Researcher: The target is a RidA family protein from a Myxococcales bacterium: MSKFAVVSTDVPAPIGPYSAAIATTGARTIYVSGQIAINPATQVFEDGDVASQTHMVMRNLGAVLRAGGATYSDLVKVTVYLRDMADFPAVNAIYGTYLSQPFPARATVQAAGLPRAAAVEIDGIAVVDA

The starting minibinder is: DELLDFALDSVMDEIDEEFGDVDEEDVELVKPVSVNGKYYLYAFDFEYYDEDDGEVYINRLIFQIDSNGYSKVYDTNDPRRK

Modeller: All structures and outcomes here are computed predictions, not measurements, and real binding may differ.

Researcher: The first step changes binder Gln64 to Lys and Asp78 to Asn. What happens?

Modeller: The variant is predicted to bind much worse. In the starting design, Gln64 on strand 3 hydrogen-bonds to target His55, and loop residue Asp78 rests against target Tyr72. With both swaps, the binder has no reliable placement, so their effects can't be separated.

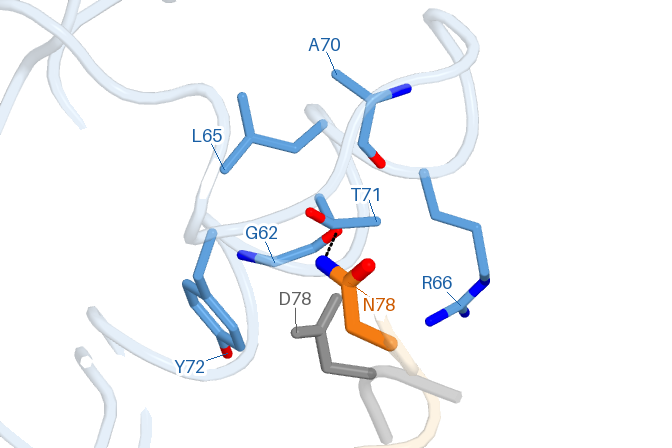
Binder Asp78 to Asn near target Arg66 and Tyr72, with the old side chain gray, the new one orange and target residues blue. In every panel, a dashed line is a polar contact in that particular model; the description keeps to bonds found in a majority of the models.

Researcher: What about Val56 to Asp and Arg60 to Lys, both on strand 3?

Modeller: Predicted binding is much worse, and the pose becomes uncertain. Val56 has no lasting target contact, but Arg60 hydrogen-bonds to target Ser100 and the backbone of Thr97 and Leu99. Lysine keeps the charge but lacks arginine's broad, forked tip, which may matter here.

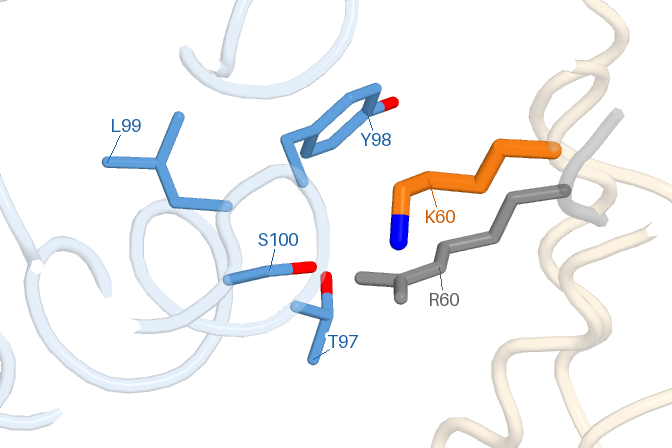
Binder Arg60 to Lys beside target Thr97, Leu99 and Ser100.

Researcher: And Asn77 to His with Arg80 to Leu, in the binder's tail?

Modeller: That is expected to bind worse. Leu80 gains backbone hydrogen bonds around target Thr71 to Ser73 and nestles against target Leu99 and Ser100. However, His77 loses the backbone hydrogen bond to target Arg66, Arg60 lets go of target Ser100, and Asp78 shifts off target Tyr72. The new contacts apparently don't repay those losses.

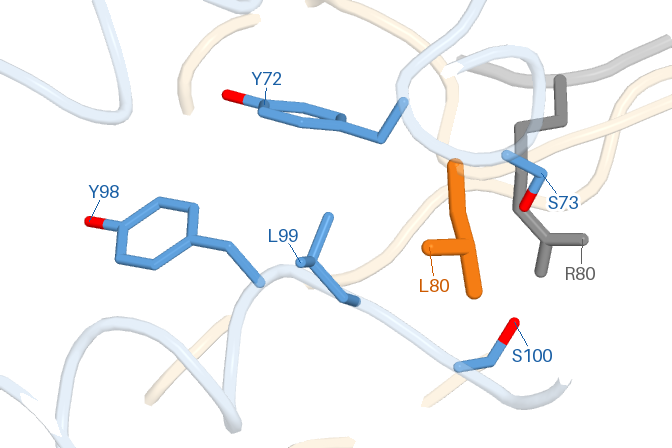
Binder Arg80 to Leu near target Tyr72, Ser73 and Leu99, with the old binder laid onto the new pose.

Researcher: How do Asp75 to Arg and Asp78 to Pro fare?

Modeller: The prediction is worse binding. Position 75, on strand 4, still hydrogen-bonds through its backbone to target Arg59. Pro78 leaves target Tyr72, and neighbouring Asn77 loses its bond to target Arg66. Proline may constrain the loop awkwardly, though adding positive charge near a target arginine could also cost.

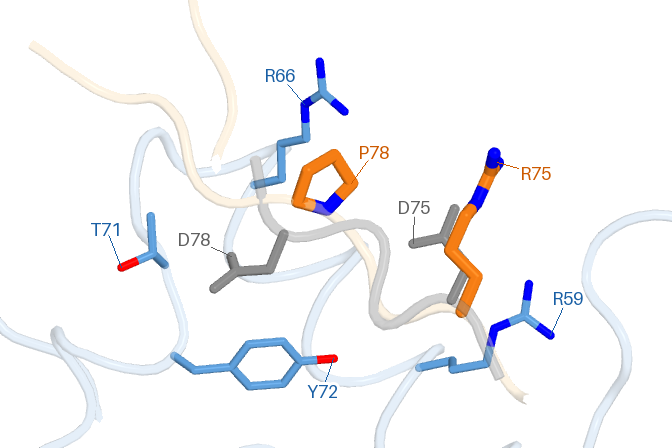
Binder Asp75 to Arg and Asp78 to Pro near target Arg59, Arg66 and Tyr72.

Researcher: Next come Ala43 to Ile and Ile62 to Val.

Modeller: Together they are predicted to bind much worse. On strand 2, Ile43 presses against target Thr97, which alanine only grazes. On strand 3, the shorter Val62 keeps target Thr97 but no longer reaches Tyr98. Lost nonpolar contact or crowding at 43 could be responsible.

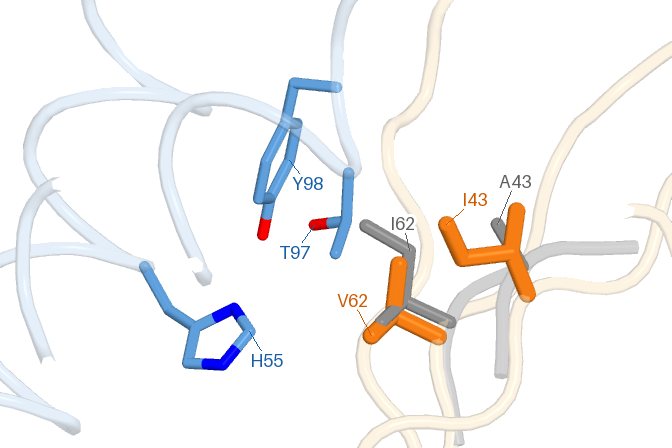
Binder Ala43 to Ile and Ile62 to Val beside target Thr97 and Tyr98.

Researcher: What follows from Leu41 to Ile and Tyr74 to Glu?

Modeller: Much worse predicted binding, with no dependable pose. Leu41, on strand 2, lies across target Ala93, Ile94 and Thr97, while Tyr74, on strand 4, leans on target His55. One swap reshapes a hydrophobic contact, and the other replaces an aromatic ring with a charge.

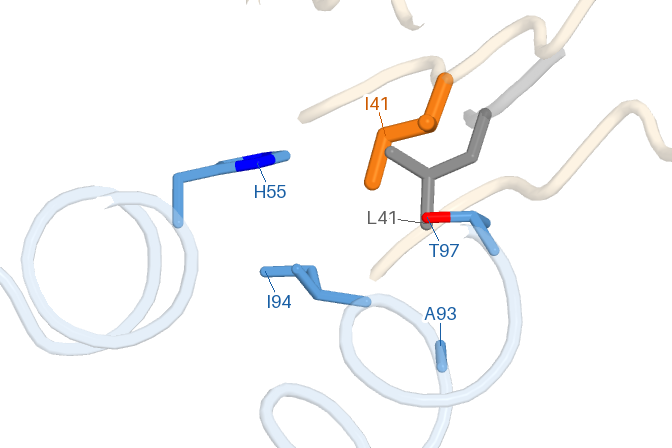
Binder Leu41 to Ile near target Ala93, Ile94 and Thr97.

Researcher: Suppose we take Leu41 to Phe, with Ser10 to Thr.

Modeller: This variant is predicted to bind worse. Phe41 meets the same target residues as leucine, and position 10, in helix 1, makes no regular contact either way. The ring may fit less comfortably, but the contacts don't explain the decline.

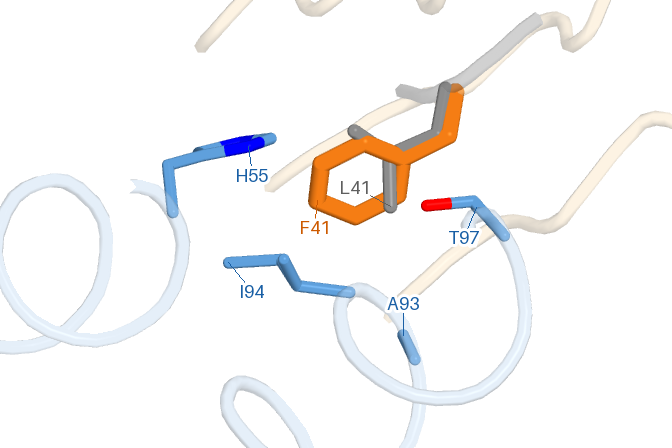
Binder Leu41 to Phe near target Ala93, Ile94 and Thr97.

Researcher: How about Gln64 to Val and Asn77 to Gly?

Modeller: Binding is expected to be much worse, and the binder finds no settled position. Valine's side chain cannot make glutamine's hydrogen bond to target His55. Glycine could still offer its backbone to target Arg66, but may loosen the loop.

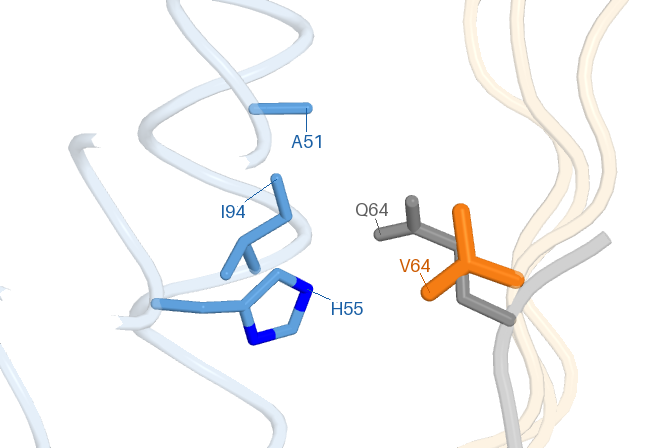
Binder Gln64 to Val near target Ala51, His55 and Ile94.

Researcher: And Lys31 to Ser with Ile62 to Tyr?

Modeller: They are predicted to bind much worse, with no trustworthy pose. Lys31, on strand 1, hydrogen-bonds to the backbone of target Leu99, probably beyond serine's reach. Tyrosine may be too bulky where Ile62 fits against target Thr97 and Tyr98.

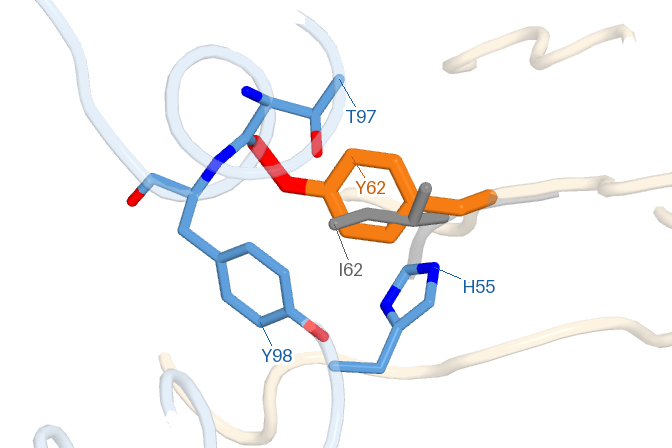
Binder Ile62 to Tyr near target His55, Thr97 and Tyr98.

Researcher: What do the loop swaps Asn36 to Arg and Asp78 to Glu do?

Modeller: Predicted binding gets worse. The longer Glu78 forms a salt bridge with target Arg66, touches target Thr71 and Tyr72, and hydrogen-bonds to the latter's backbone. Arg36 loses only a faint brush with target Pro89. These contacts look favorable and leave the result unexplained.

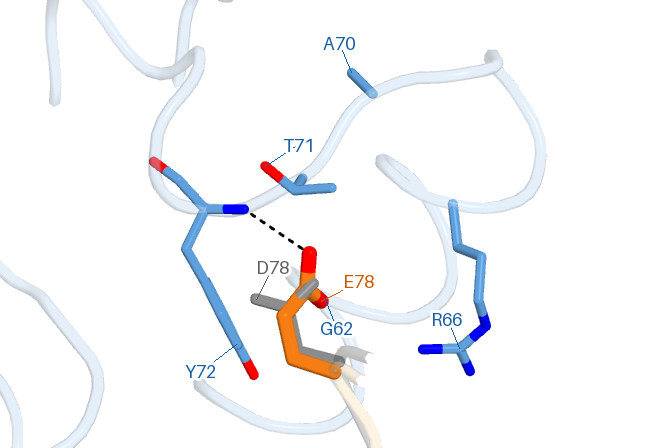
Binder Asp78 to Glu near target Arg66, Thr71 and Tyr72.

Researcher: Now Lys72 to Glu on strand 4, and Arg81 to Lys in the tail?

Modeller: This design is predicted to bind better and becomes the current lead, so both swaps carry forward. Neither position holds a target contact before or after. Elsewhere, binder Val35 gains target Ala93 while binder Tyr39 leaves target Ala90. An indirect effect of charge is possible, but the contacts give no clear reason.

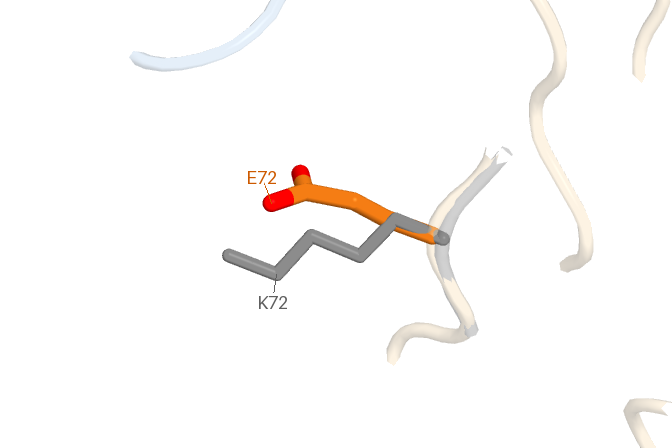
Binder Lys72 to Glu, with no target residue close enough to draw.

Researcher: On that lead, what about Arg60 to Lys with Asp75 to Ala?

Modeller: It is expected to bind much worse. Ala75 preserves the backbone bond to target Arg59, but Lys60 merely skims target Thr97, Tyr98 and Ser100, without arginine's hydrogen bonds. Both variants with Lys60 fall sharply, suggesting that positive charge alone is insufficient.

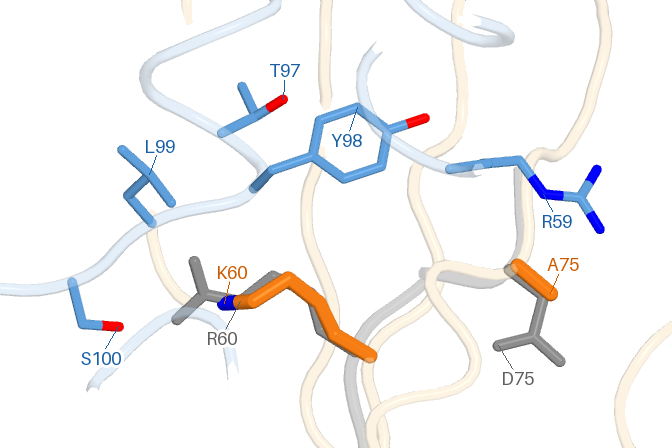
Binder Arg60 to Lys and Asp75 to Ala near target Arg59, Thr97 and Ser100.

Researcher: And Arg60 to Phe with Asn77 to Tyr?

Modeller: The pair is predicted to bind much worse than the current lead, and its placement is unclear. Phenylalanine has no side-chain donors to replace the hydrogen bonds of Arg60. Tyrosine also adds bulk where Asn77 sits against target Arg66.

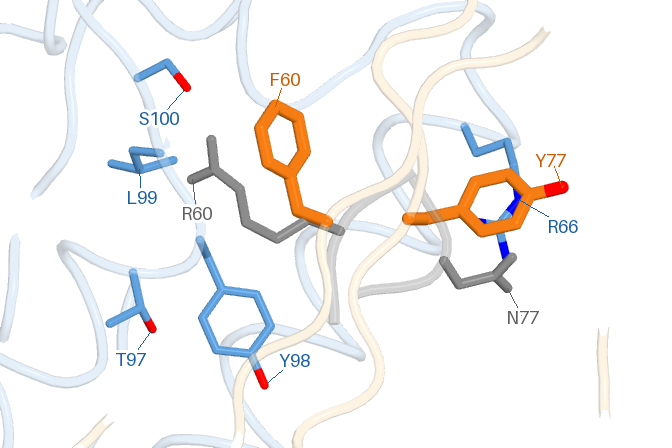
Binder Arg60 to Phe and Asn77 to Tyr near target Arg66, Thr97 and Ser100, with the variant laid onto the earlier design's pose.

Researcher: What happens with Asp16 to Tyr and Leu41 to Ile?

Modeller: Worse binding is predicted. Position 16, in helix 1, has no stable contact in either form. Ile41 retains target Thr97 but loses Ala93 and Ile94, and binder Val35 also leaves target Ala93. Isoleucine branches closer to the backbone and seems to cover this patch less well.

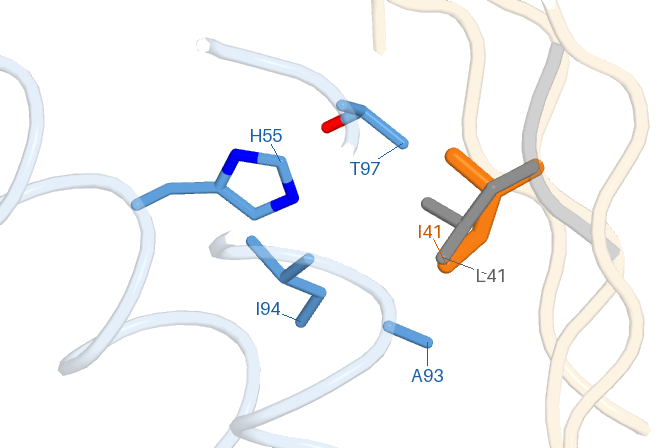
Binder Leu41 to Ile beside target Ala93, Ile94 and Thr97.

Researcher: How do Tyr39 to Lys and Asn77 to Ala compare?

Modeller: They are expected to bind much worse. In the current lead, Tyr39 on strand 2 hydrogen-bonds to target Asp49 and touches Ala51. Lysine keeps only the latter, and binder Val35 loses target Pro89, Ala90 and Ala93. Ala77 retains the backbone bond to target Arg66 but not the close packing. The tyrosine ring may help seat this edge of the sheet.

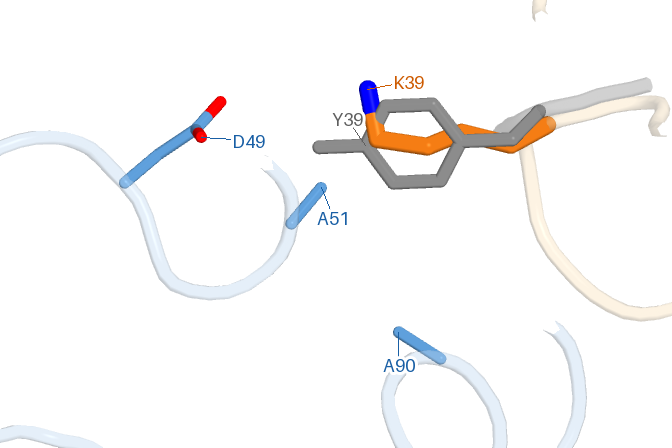
Binder Tyr39 to Lys near target Asp49, Ala51 and Ala90.

Researcher: Then Lys31 to Asn and Ala43 to Val?

Modeller: That combination is predicted to bind worse. The shorter Asn31 gives up the lead's hydrogen bonds to the backbone of target Gly96 and Leu99, and binder Tyr39 loses target Asp49. Val43 gains contact with target Thr97, but as with isoleucine, a larger residue here brings no overall gain in this pairing.

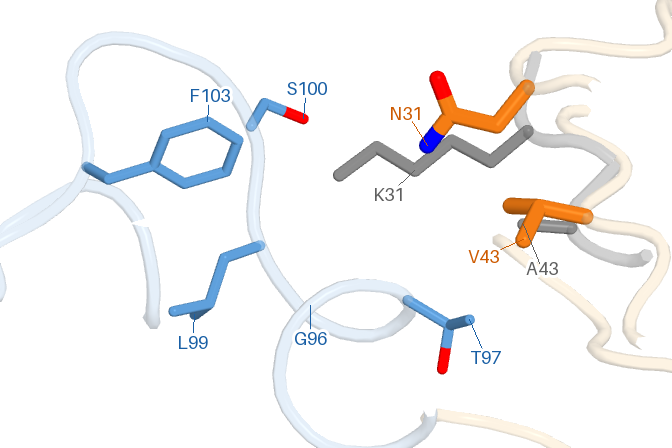
Binder Lys31 to Asn and Ala43 to Val near target Gly96, Thr97 and Leu99.

Researcher: What about Lys31 to Leu with Gln64 to Tyr?

Modeller: Predicted binding is much worse. Leu31 trades its hydrogen bonds for contact with target Thr97, and Tyr64 trades the bond to target His55 for contact with Ala51. Binder Tyr39 is displaced from target Asp49 and Ala51. Extra nonpolar surface seems a poor substitute for these polar links.

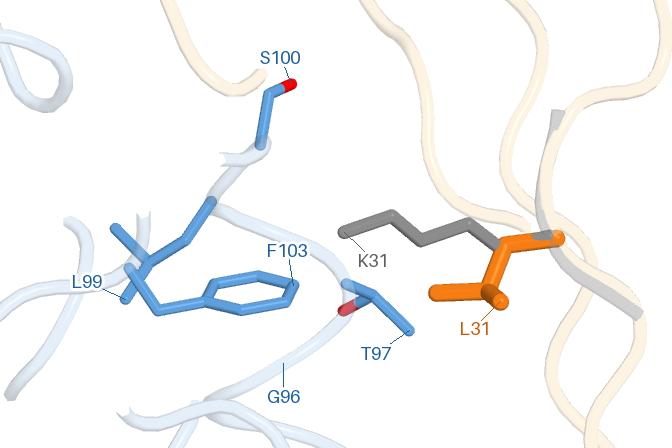
Binder Lys31 to Leu near target Gly96, Thr97 and Leu99.

Researcher: And Val35 to Pro with Arg80 to Ala?

Modeller: The variant is expected to bind much worse. Val35, on strand 1, covers target Pro89, Ala90 and Ala93, whereas proline keeps only Ala93 and may distort the strand. Ala80 loses arginine's contact with target Thr71, so either swap could contribute.

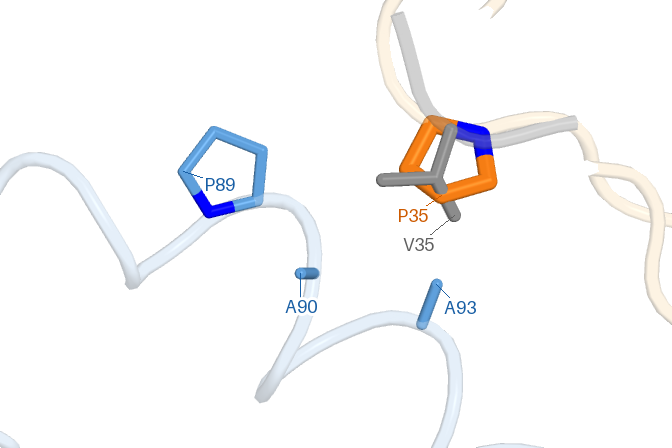
Binder Val35 to Pro beside target Pro89, Ala90 and Ala93.

Researcher: What do Pro32 to Ala and Val33 to Ala do on strand 1?

Modeller: The design is predicted to bind better, and it becomes the current lead. Position 32 stays clear of the target, position 33 still just grazes target Ala93, and binder Val35 loses that same residue. The contacts don't account for the gain. Removing proline might relax the strand, but neither swap appears alone.

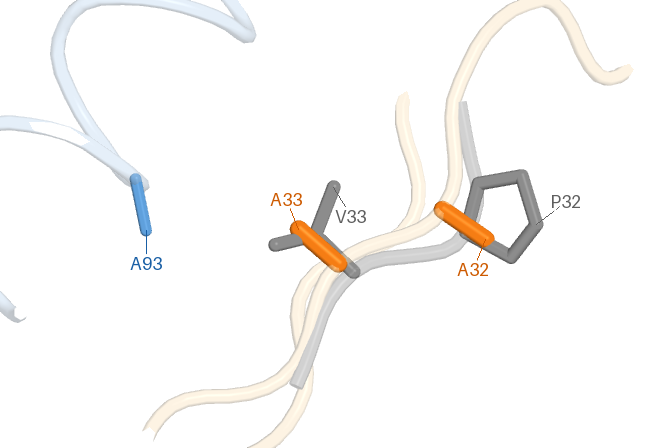
Binder Pro32 to Ala and Val33 to Ala near target Ala93.

Researcher: Which design comes out best overall?

Modeller: This last one, carrying Pro32 to Ala, Val33 to Ala, Lys72 to Glu and Arg81 to Lys. It is predicted to bind better than the start, with a confidently modelled interface: DELLDFALDSVMDEIDEEFGDVDEEDVELVKAASVNGKYYLYAFDFEYYDEDDGEVYINRLIFQIDSNGYSEVYDTNDPRKK

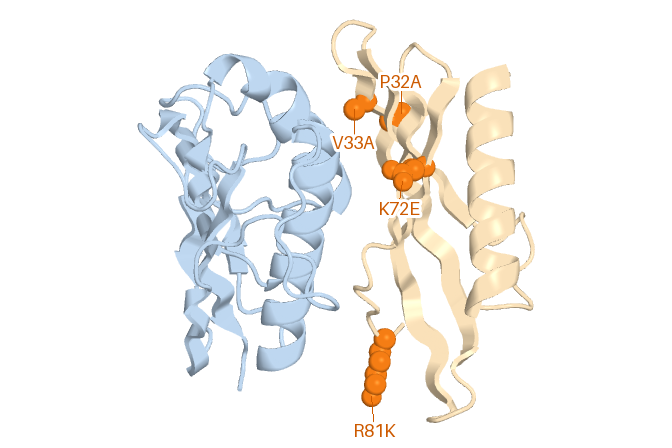
The final complex, with the target pale blue, the binder pale orange and side chains that differ from the start as orange spheres.

Researcher: So what does this target want from a binder?

Modeller: Every step pairs two swaps, so single-position preferences are inferences. The predictions favor a sheet that lays nonpolar side chains against the target's helices: binder Val35 on Pro89 and Ala90, Tyr39 on Ala51 and Ala90, Leu41 on Ala93, Ile94 and Thr97, and Ile62 on Thr97 and Tyr98.

Around these, they favor binder Arg60 bonding to target Ser100 and the nearby backbone, Gln64 and Tyr74 meeting target His55, and a long Lys31 by target Gly96. Binder Asp75 and Asn77 offer their backbones to target Arg59 and Arg66, while binder Thr76, Asp78 and Arg80 rest on target Tyr98, Tyr72 and Thr71, respectively.

They argue against replacing binder Arg60 or Gln64, resizing or reshaping Leu41 or Ile62, enlarging Ala43, or putting proline at 35 or 78. Added contacts alone are no guarantee, and the predicted gains come from positions with little or no target contact, leaving the main interface side chains in place.